Substitutions in a nanobody designed against CyaY

The target is the iron-sulfur cluster assembly protein CyaY from Burkholderiales.

Target sequence: MTDLEFLNLAELLLRHVEASCDRFNDETDADIDAQRAGGMVTLSFANGSQIVLNQQKPLHEMWLAAKSGGYHFKWQEGAWTDTKGQGEMLQILSREASAQSGLSLAF

Starting nanobody, numbered sequentially along the chain: EVQLVESGGGLVQAGESLRLSCAASGSLEGFYSLGWYRQPPGKQREGVAAIIGDETILYAESVKGRFAISKANAKNTVYLQMNSLRPEDTAVYYCKVILNGQSYWGQGTQVTVSS

Co-folded model of the target and the binder:
Amino acid sequence: MTDLEFLNLAELLLRHVEASCDRFNDETDADIDAQRAGGMVTLSFANGSQIVLNQQKPLHEMWLAAKSGGYHFKWQEGAWTDTKGQGEMLQILSREASAQSGLSLAF
Amino acid sequence: EVQLVESGGGLVQAGESLRLSCAASGSLEGFYSLGWYRQPPGKQREGVAAIIGDETILYAESVKGRFAISKANAKNTVYLQMNSLRPEDTAVYYCKVILNGQSYWGQGTQVTVSS
Repeated sequence: MTDLEFLNLAELLLRHVEASCDRFNDETDADIDAQRAGGMVTLSFANGSQIVLNQQKPLHEMWLAAKSGGYHFKWQEGAWTDTKGQGEMLQILSREASAQSGLSLAF
Repeated sequence: EVQLVESGGGLVQAGESLRLSCAASGSLEGFYSLGWYRQPPGKQREGVAAIIGDETILYAESVKGRFAISKANAKNTVYLQMNSLRPEDTAVYYCKVILNGQSYWGQGTQVTVSS
């Protein structure tokens, strides 16, 4: 994987997350503030907690920091897969965002 | 919940073509990833082709120029056109979809290429 391939895939992921939050805000009472800064998205929830997604270009990894802890992902089989085998990024993000919002959210 | 059913596999001679289909039980609108993966005999499963975010198409180096992934949104179906098949393309081919925070796999279809 080249740096350009990584950055393109990372951008597609961050756009998907932002679009999902817009959909949640339209369809539910989630009221998630998604703020983008380059290769980073910060999700802020009504209870004051956050989830941060950011790219780690030197490692070709996407990182996720949630209330429950931090996760590192590599691109594998069409998905960002946890380096410790805990699942795929959108599954973990959906679980963590649901816990921090008190709603059922599916990215 | 989405169910995926692959079809179009079979036994063919080297140099021939096959078209695989993956029919989804529901809409694929809003998908993150649609792709084809294969497991050759005695090897780990590997990526063949994928559509990411409806903007980017990826191919394994071994299939570039011979295989083409596509989708038909009205039919909720993903296709893999496989041309100039080789014995090393012999594998079980799986469809994978990531939609609404979940990954779905088909049960696989066997492709066997004889010389």

All structures and binding effects described here are computed, and none has been measured.

Gly101→His, in the nanobody's CDR3, is predicted to be very harmful. The glycine only grazes the target's Leu90, Gln91, Ser94, Ala106 and Phe107, and with histidine the model finds no reliable binding arrangement. Light contact need not mean spare room, and the ring may simply not fit. The starting design remains the running best.

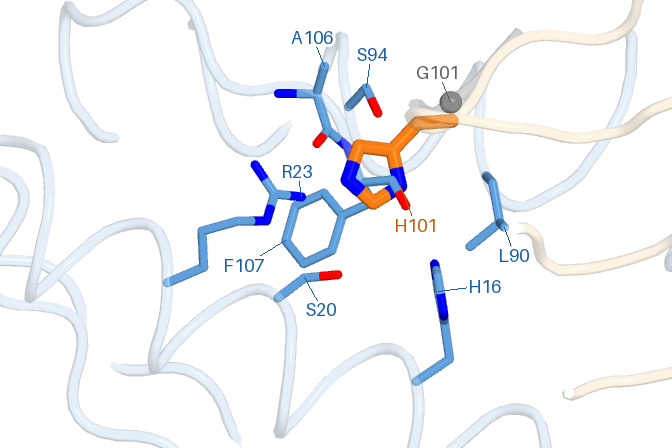
Gly101→His laid onto the earlier pose near target Leu90, Ser94 and Phe107, with the old side chain gray, the new one orange and target residues blue. These views use one predicted model apiece and draw its polar contacts as dashes; the text counts only contacts that most of the models share.

With Ile52→Leu in CDR2, predicted affinity falls sharply. Isoleucine rests against the target's Leu9, Leu12 and Trp75, while leucine keeps the latter two and loses Leu9. The nanobody's Tyr32 and Asp54 gain contact with Leu12, without making up the difference. These side chains are isomers that branch at different carbons, so shape probably matters here. Isoleucine stays.

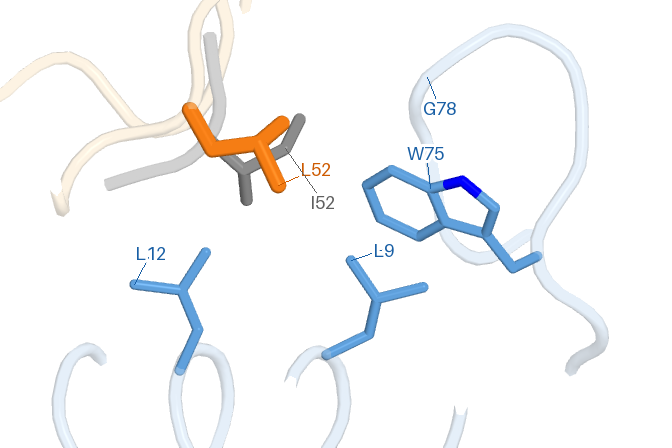
Ile52→Leu beside target Leu9, Leu12 and Trp75.

Gly101→Ser is predicted to be harmless, ranking about level with the running best. Serine touches the target's Leu90 and forms a hydrogen bond with its Ser94. A small side chain apparently fits where histidine does not, but the new contacts bring no net gain, and glycine is kept.

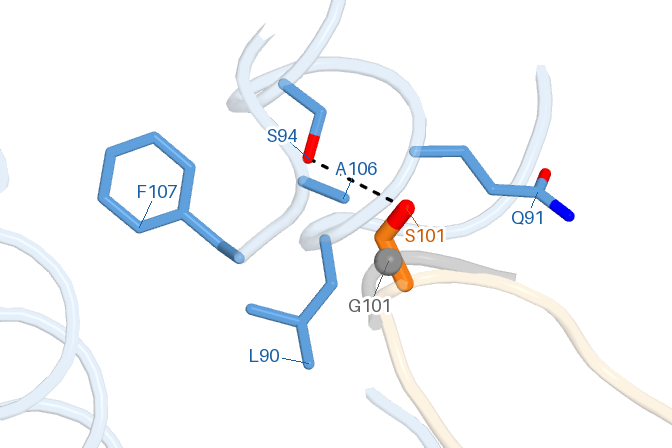
Gly101→Ser near target Leu90, Gln91 and Ser94.

Tyr32→Arg, in CDR1, makes the nanobody much less likely to bind, by the model. The tyrosine nestles among the target's Leu13, His16, Trp75 and Leu90 and hydrogen-bonds to its Trp80. The arginine variant has no dependable pose. A flexible, charged side chain is probably a poor substitute for a flat ring in this largely hydrophobic pocket, and the substitution is dropped.

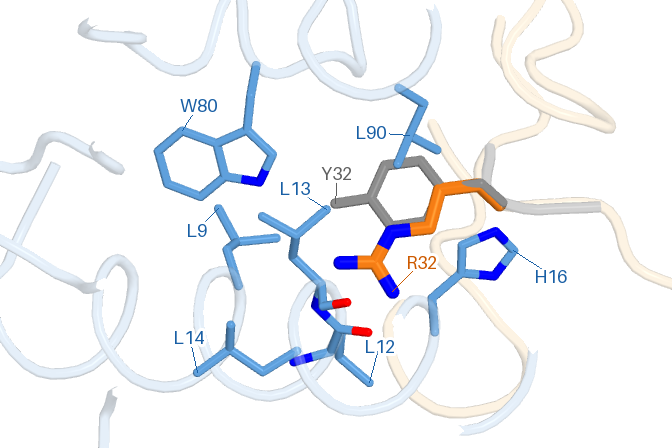
Tyr32→Arg laid onto the earlier pose among target Leu13, His16, Trp80 and Leu90.

The Leu58→Tyr variant ranks far worse. This CDR2 leucine leans on the target's Trp75, whereas tyrosine merely brushes that residue and Leu9. The nanobody's Tyr37 also loses its hydrogen bond to the backbone of target Gly78. The larger ring seems to sit poorly and disturb the neighboring interface, so leucine remains.

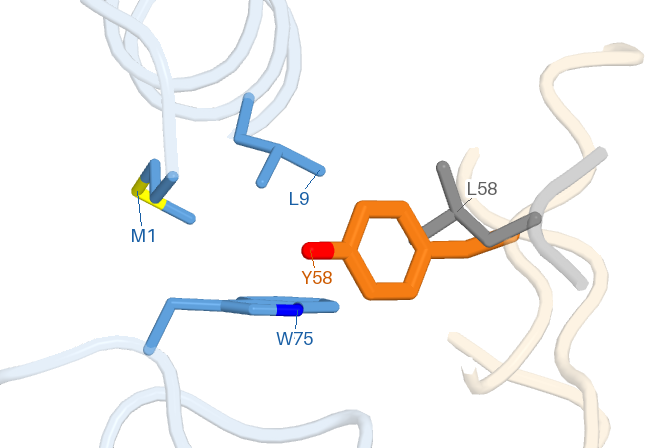
Leu58→Tyr near target Leu9 and Trp75.

Ser33→Thr, in CDR1, is predicted to be helpful. Threonine preserves serine's hydrogen bond to the backbone of target Gly78 and adds close contact with that glycine, as does the nanobody's Tyr37. Glycine leaves its backbone exposed, and threonine's extra methyl group plausibly fills space beside it while the hydroxyl keeps its partner. This variant becomes the running best.

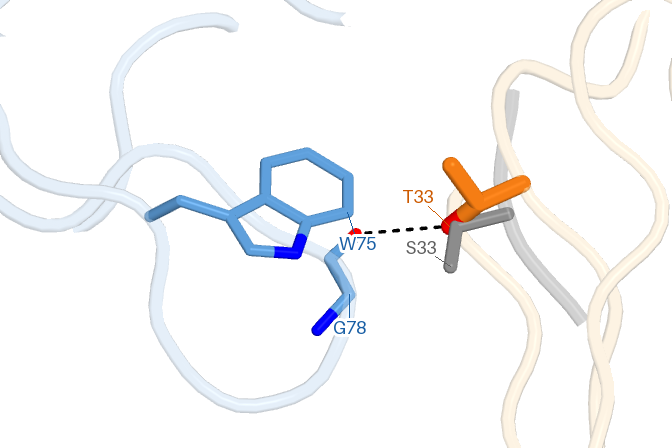
Ser33→Thr beside target Trp75 and Gly78.

Ile98→Leu, in CDR3, leaves predicted affinity about unchanged. Isoleucine lies against the target's Ala79, and leucine reaches Leu90 as well, but the nanobody's Tyr37 gives up its close fit against target Gly78. The gain and loss may cancel. Either hydrophobic shape seems acceptable here, and the running best keeps isoleucine.

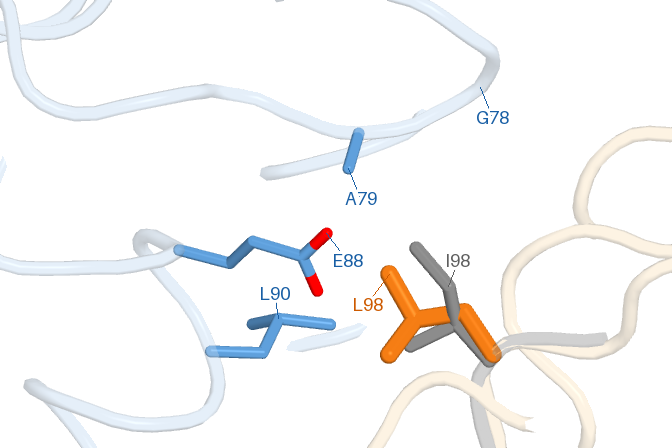
Ile98→Leu near target Ala79, Glu88 and Leu90.

The Gly101→Gln variant is predicted to bind far more weakly. In the running best, the glycine makes a backbone-to-backbone hydrogen bond with target Gln91, and the variant cannot be placed with confidence. Such a close approach of the main chains suggests room for a serine at most, consistent with the histidine result. Glycine is retained.

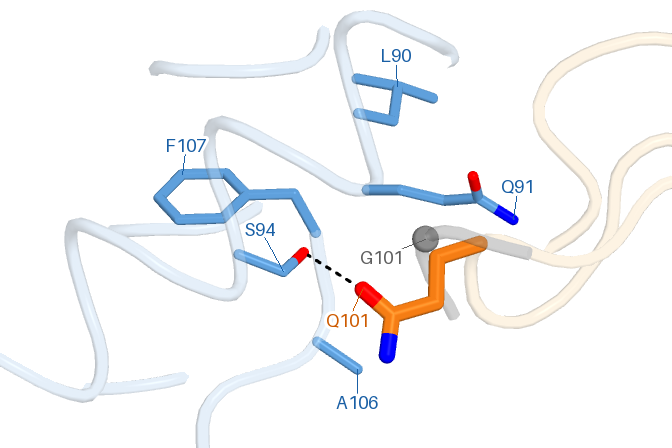
Gly101→Gln near target Leu90, Gln91 and Ser94.

With Asn100→Arg in CDR3, predicted affinity rises. Asparagine touches the target's Ala106, while arginine lies along its Arg23, and the nanobody's Tyr37 loses its close fit against target Gly78. The contacts do not readily explain the gain, since the arginines bring like charges together. Their flat guanidinium groups can stack despite the repulsion, which is one possible reason. The substitution joins Thr33 in the running best.

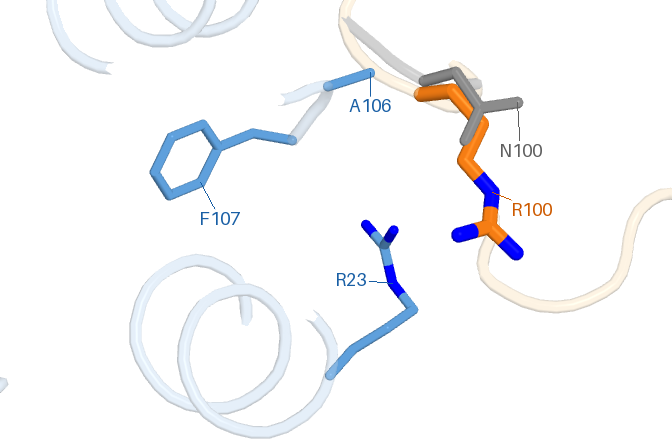
Asn100→Arg near target Arg23, Ala106 and Phe107.

The Tyr32→Phe variant ranks better. Removing the hydroxyl costs the hydrogen bond to target Trp80, but the ring still contacts the target's Leu13, His16, Trp75, Trp80 and Leu90, and now Leu12 too. The nanobody's Glu55 also meets target Leu12 and forms a salt bridge with target Arg15. A buried hydroxyl must pay for shedding its water, so a plain ring may suit this pocket better and let the nanobody settle closer to the helix. Phe32 is carried forward with Thr33 and Arg100.

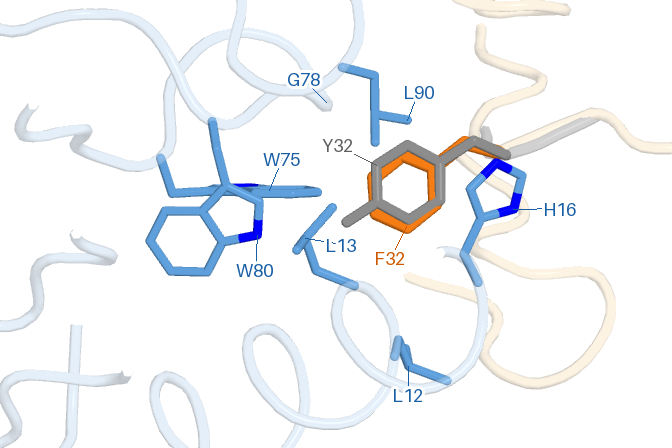
Tyr32→Phe among target Leu12, Leu13, His16, Trp75, Trp80 and Leu90.

Gly30→Leu, in CDR1, is predicted to be strongly harmful. The glycine makes only glancing contact with target His16, and the leucine variant yields no trustworthy pose. So slight a contact does not explain the loss. Glycine can adopt backbone angles that other residues resist, and the loop may need them to present Phe32. The running best is unchanged.

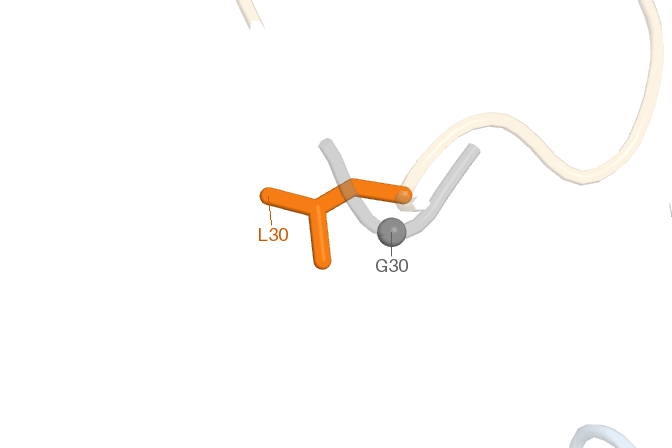
Gly30→Leu, with no target residue close enough to be drawn.

Ile52→Leu, now made in the updated running best, again ranks far worse. Both side chains touch the target's Leu12 and Trp75, so the visible differences lie elsewhere. The nanobody's Tyr37 loses its hydrogen bond to target Gly78, its Arg45 loses a salt bridge with target Glu77, and its Glu55 leaves target Leu12. New contacts, from the nanobody's Gly47 backbone to Glu77 and from its Asp54 to Leu12, do not compensate. Leucine's shape probably shifts how the whole nanobody sits, and it is again set aside.

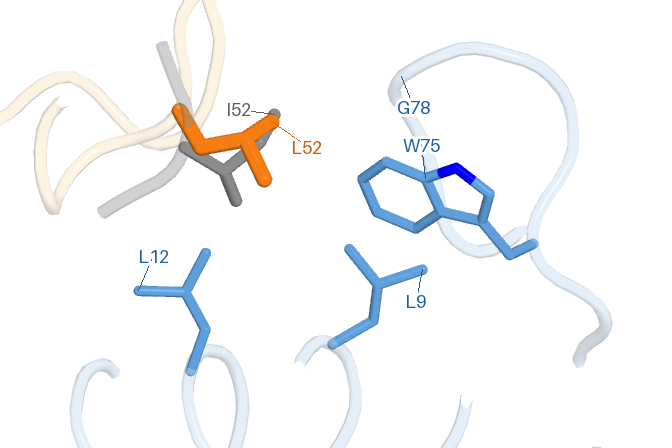
Ile52→Leu beside target Leu12, Trp75 and Gly78.

With Ile98→Glu, the nanobody is predicted to bind more weakly. Glutamate trades contact with target Ala79 for Leu90 and brings its negative charge near the target's Glu88. The nanobody also loses the hydrogen bond from its Tyr37 to target Gly78 and the contact between its Glu55 and target Leu12. Repulsion and the loss of a hydrophobic side chain probably both contribute. The substitution is not kept.

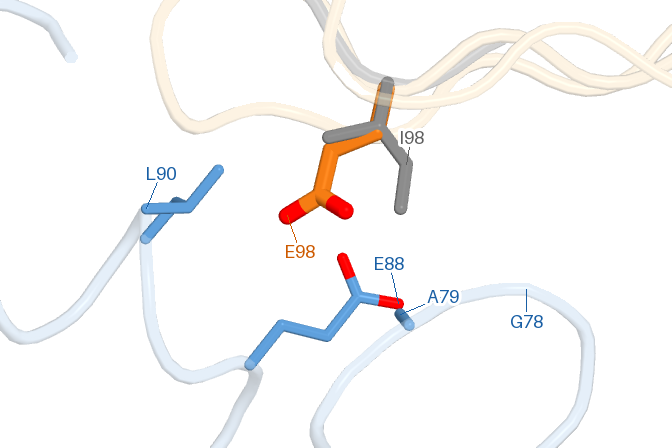
Ile98→Glu near target Ala79, Glu88 and Leu90.

Predicted affinity drops steeply with Gly101→Trp. Where glycine skims the target surface around Leu90, Ser94 and Phe107, tryptophan leaves the model without a credible complex. Histidine, glutamine and tryptophan differ in chemistry but all exceed serine in size, which points to crowding as the shared problem. Glycine stays.

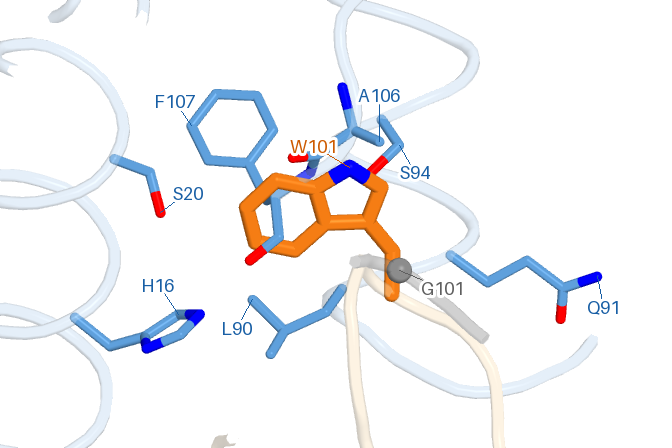
Gly101→Trp laid onto the earlier pose near target Leu90, Gln91, Ser94 and Phe107.

The Ile98→Asn variant is less likely to bind, by the model. Asparagine hydrogen-bonds to the target's Glu88 but loses Ala79, while the nanobody's Glu55 and Arg100 come away from target Leu12 and Arg23, respectively. Since this neutral residue also does worse, repulsion is unlikely to be the whole story for glutamate. Together with the leucine result, it suggests a preference for a hydrophobic side chain against Ala79. Isoleucine remains.

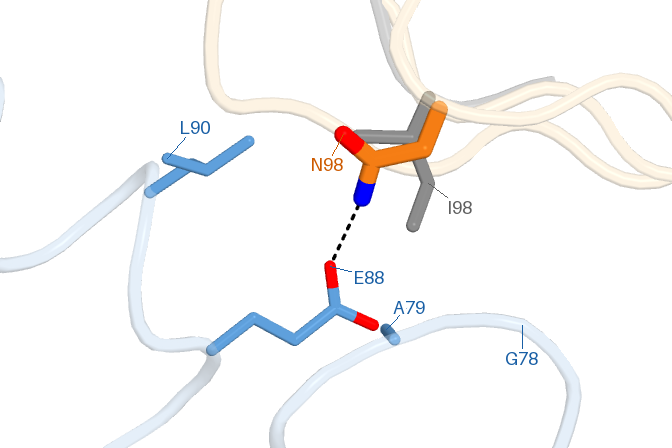
Ile98→Asn near target Ala79 and Glu88.

Phe32→Trp is predicted to be very harmful. Tryptophan keeps most of phenylalanine's neighbors but loses target Trp80. The nanobody's Tyr37 hydrogen bond to target Gly78, its Arg45 salt bridge with target Glu77 and its Ile52 contact with target Leu12 all disappear. Its Leu58 and Arg100 do pick up target Trp75 and Ala106, respectively, but the double ring appears too large, levering the nanobody out of position. Phenylalanine is retained.

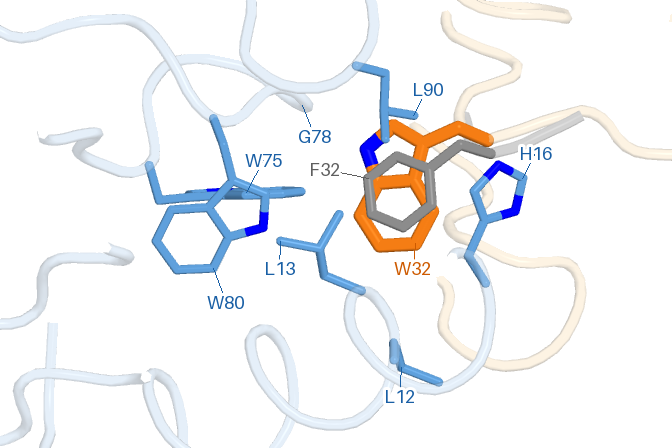
Phe32→Trp among target Leu13, His16, Trp75, Trp80 and Leu90.

With Ile52→Asn, the nanobody ranks much worse. Asparagine still touches the target's Leu12 but no longer its Trp75. The nanobody's Asp54 gains contact with target Leu12, while its Glu55 loses both that contact and the salt bridge with target Arg15. A polar amide is probably ill suited to this nonpolar patch, and the leucine results suggest that hydrophobicity alone is not enough either. The running best keeps Ile52.

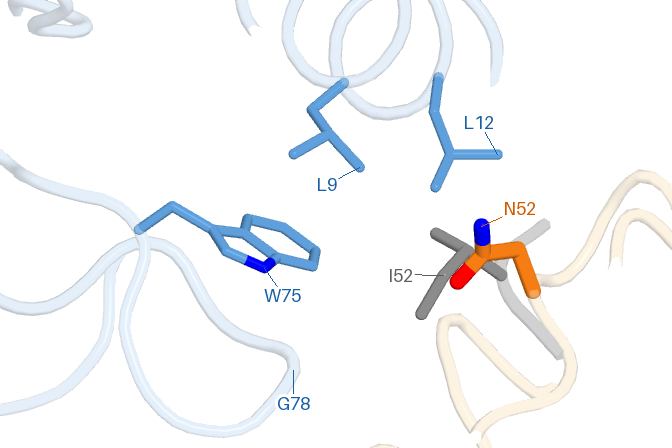
Ile52→Asn beside target Leu12 and Trp75.

The Phe32→Ala variant is predicted to bind much more weakly. Phenylalanine fills the space among the target's Leu12, Leu13, His16, Trp75, Trp80 and Leu90, and with alanine no convincing pose emerges. A methyl group presumably leaves the pocket mostly empty, supporting the view that the ring anchors the interface. The substitution is discarded.

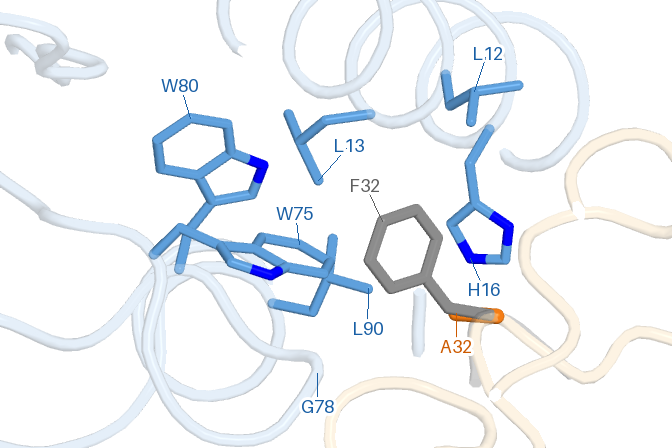
Phe32→Ala laid onto the earlier pose among target Leu13, His16, Trp75, Trp80 and Leu90.

The best design overall carries Tyr32→Phe/Ser33→Thr/Asn100→Arg. It ranks far better than the starting nanobody, and its interface is predicted with confidence.

Final sequence: EVQLVESGGGLVQAGESLRLSCAASGSLEGFFTLGWYRQPPGKQREGVAAIIGDETILYAESVKGRFAISKANAKNTVYLQMNSLRPEDTAVYYCKVILRGQSYWGQGTQVTVSS

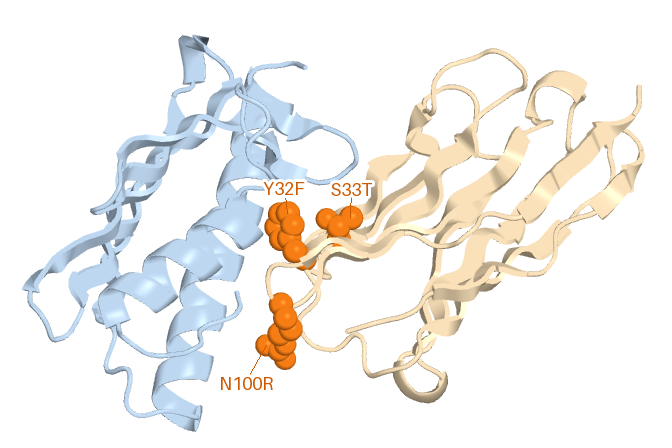
The final complex, with the target pale blue, the nanobody pale orange and the side chains that differ from the start as orange spheres.

Against CyaY, the predictions favor a closely fitted hydrophobic center. Nanobody position 32 does best with phenylalanine in the pocket lined by the target's Leu12, Leu13, His16, Trp75, Trp80 and Leu90. Tyrosine serves less well, and alanine, arginine and tryptophan fare far worse. Nanobody position 52 favors isoleucine against target Leu12 and Trp75, position 58 favors leucine over tyrosine, and position 98 accepts isoleucine or leucine against target Ala79.

Around that center, the favored design grips the target's Glu77 and Gly78 loop. The nanobody's Thr33, Tyr37 and Lys96 hydrogen-bond to the loop's backbone, and its Trp105 lies against Glu77. Salt bridges join the nanobody's Arg45, Lys96 and Glu55 to the target's Glu77, Glu88 and Arg15, respectively. Of these nanobody positions only 33 is varied, with threonine preferred to serine, so the others' importance is inferred from contacts. Arginine is also favored at nanobody position 100, though the reason is uncertain.

In the nanobody, the predictions argue against anything larger than serine at 101, leucine in place of Gly30, and polar or acidic replacements at the hydrophobic positions. They favor small refinements that preserve the overall fit, because a new contact often fails to repay what it disturbs elsewhere.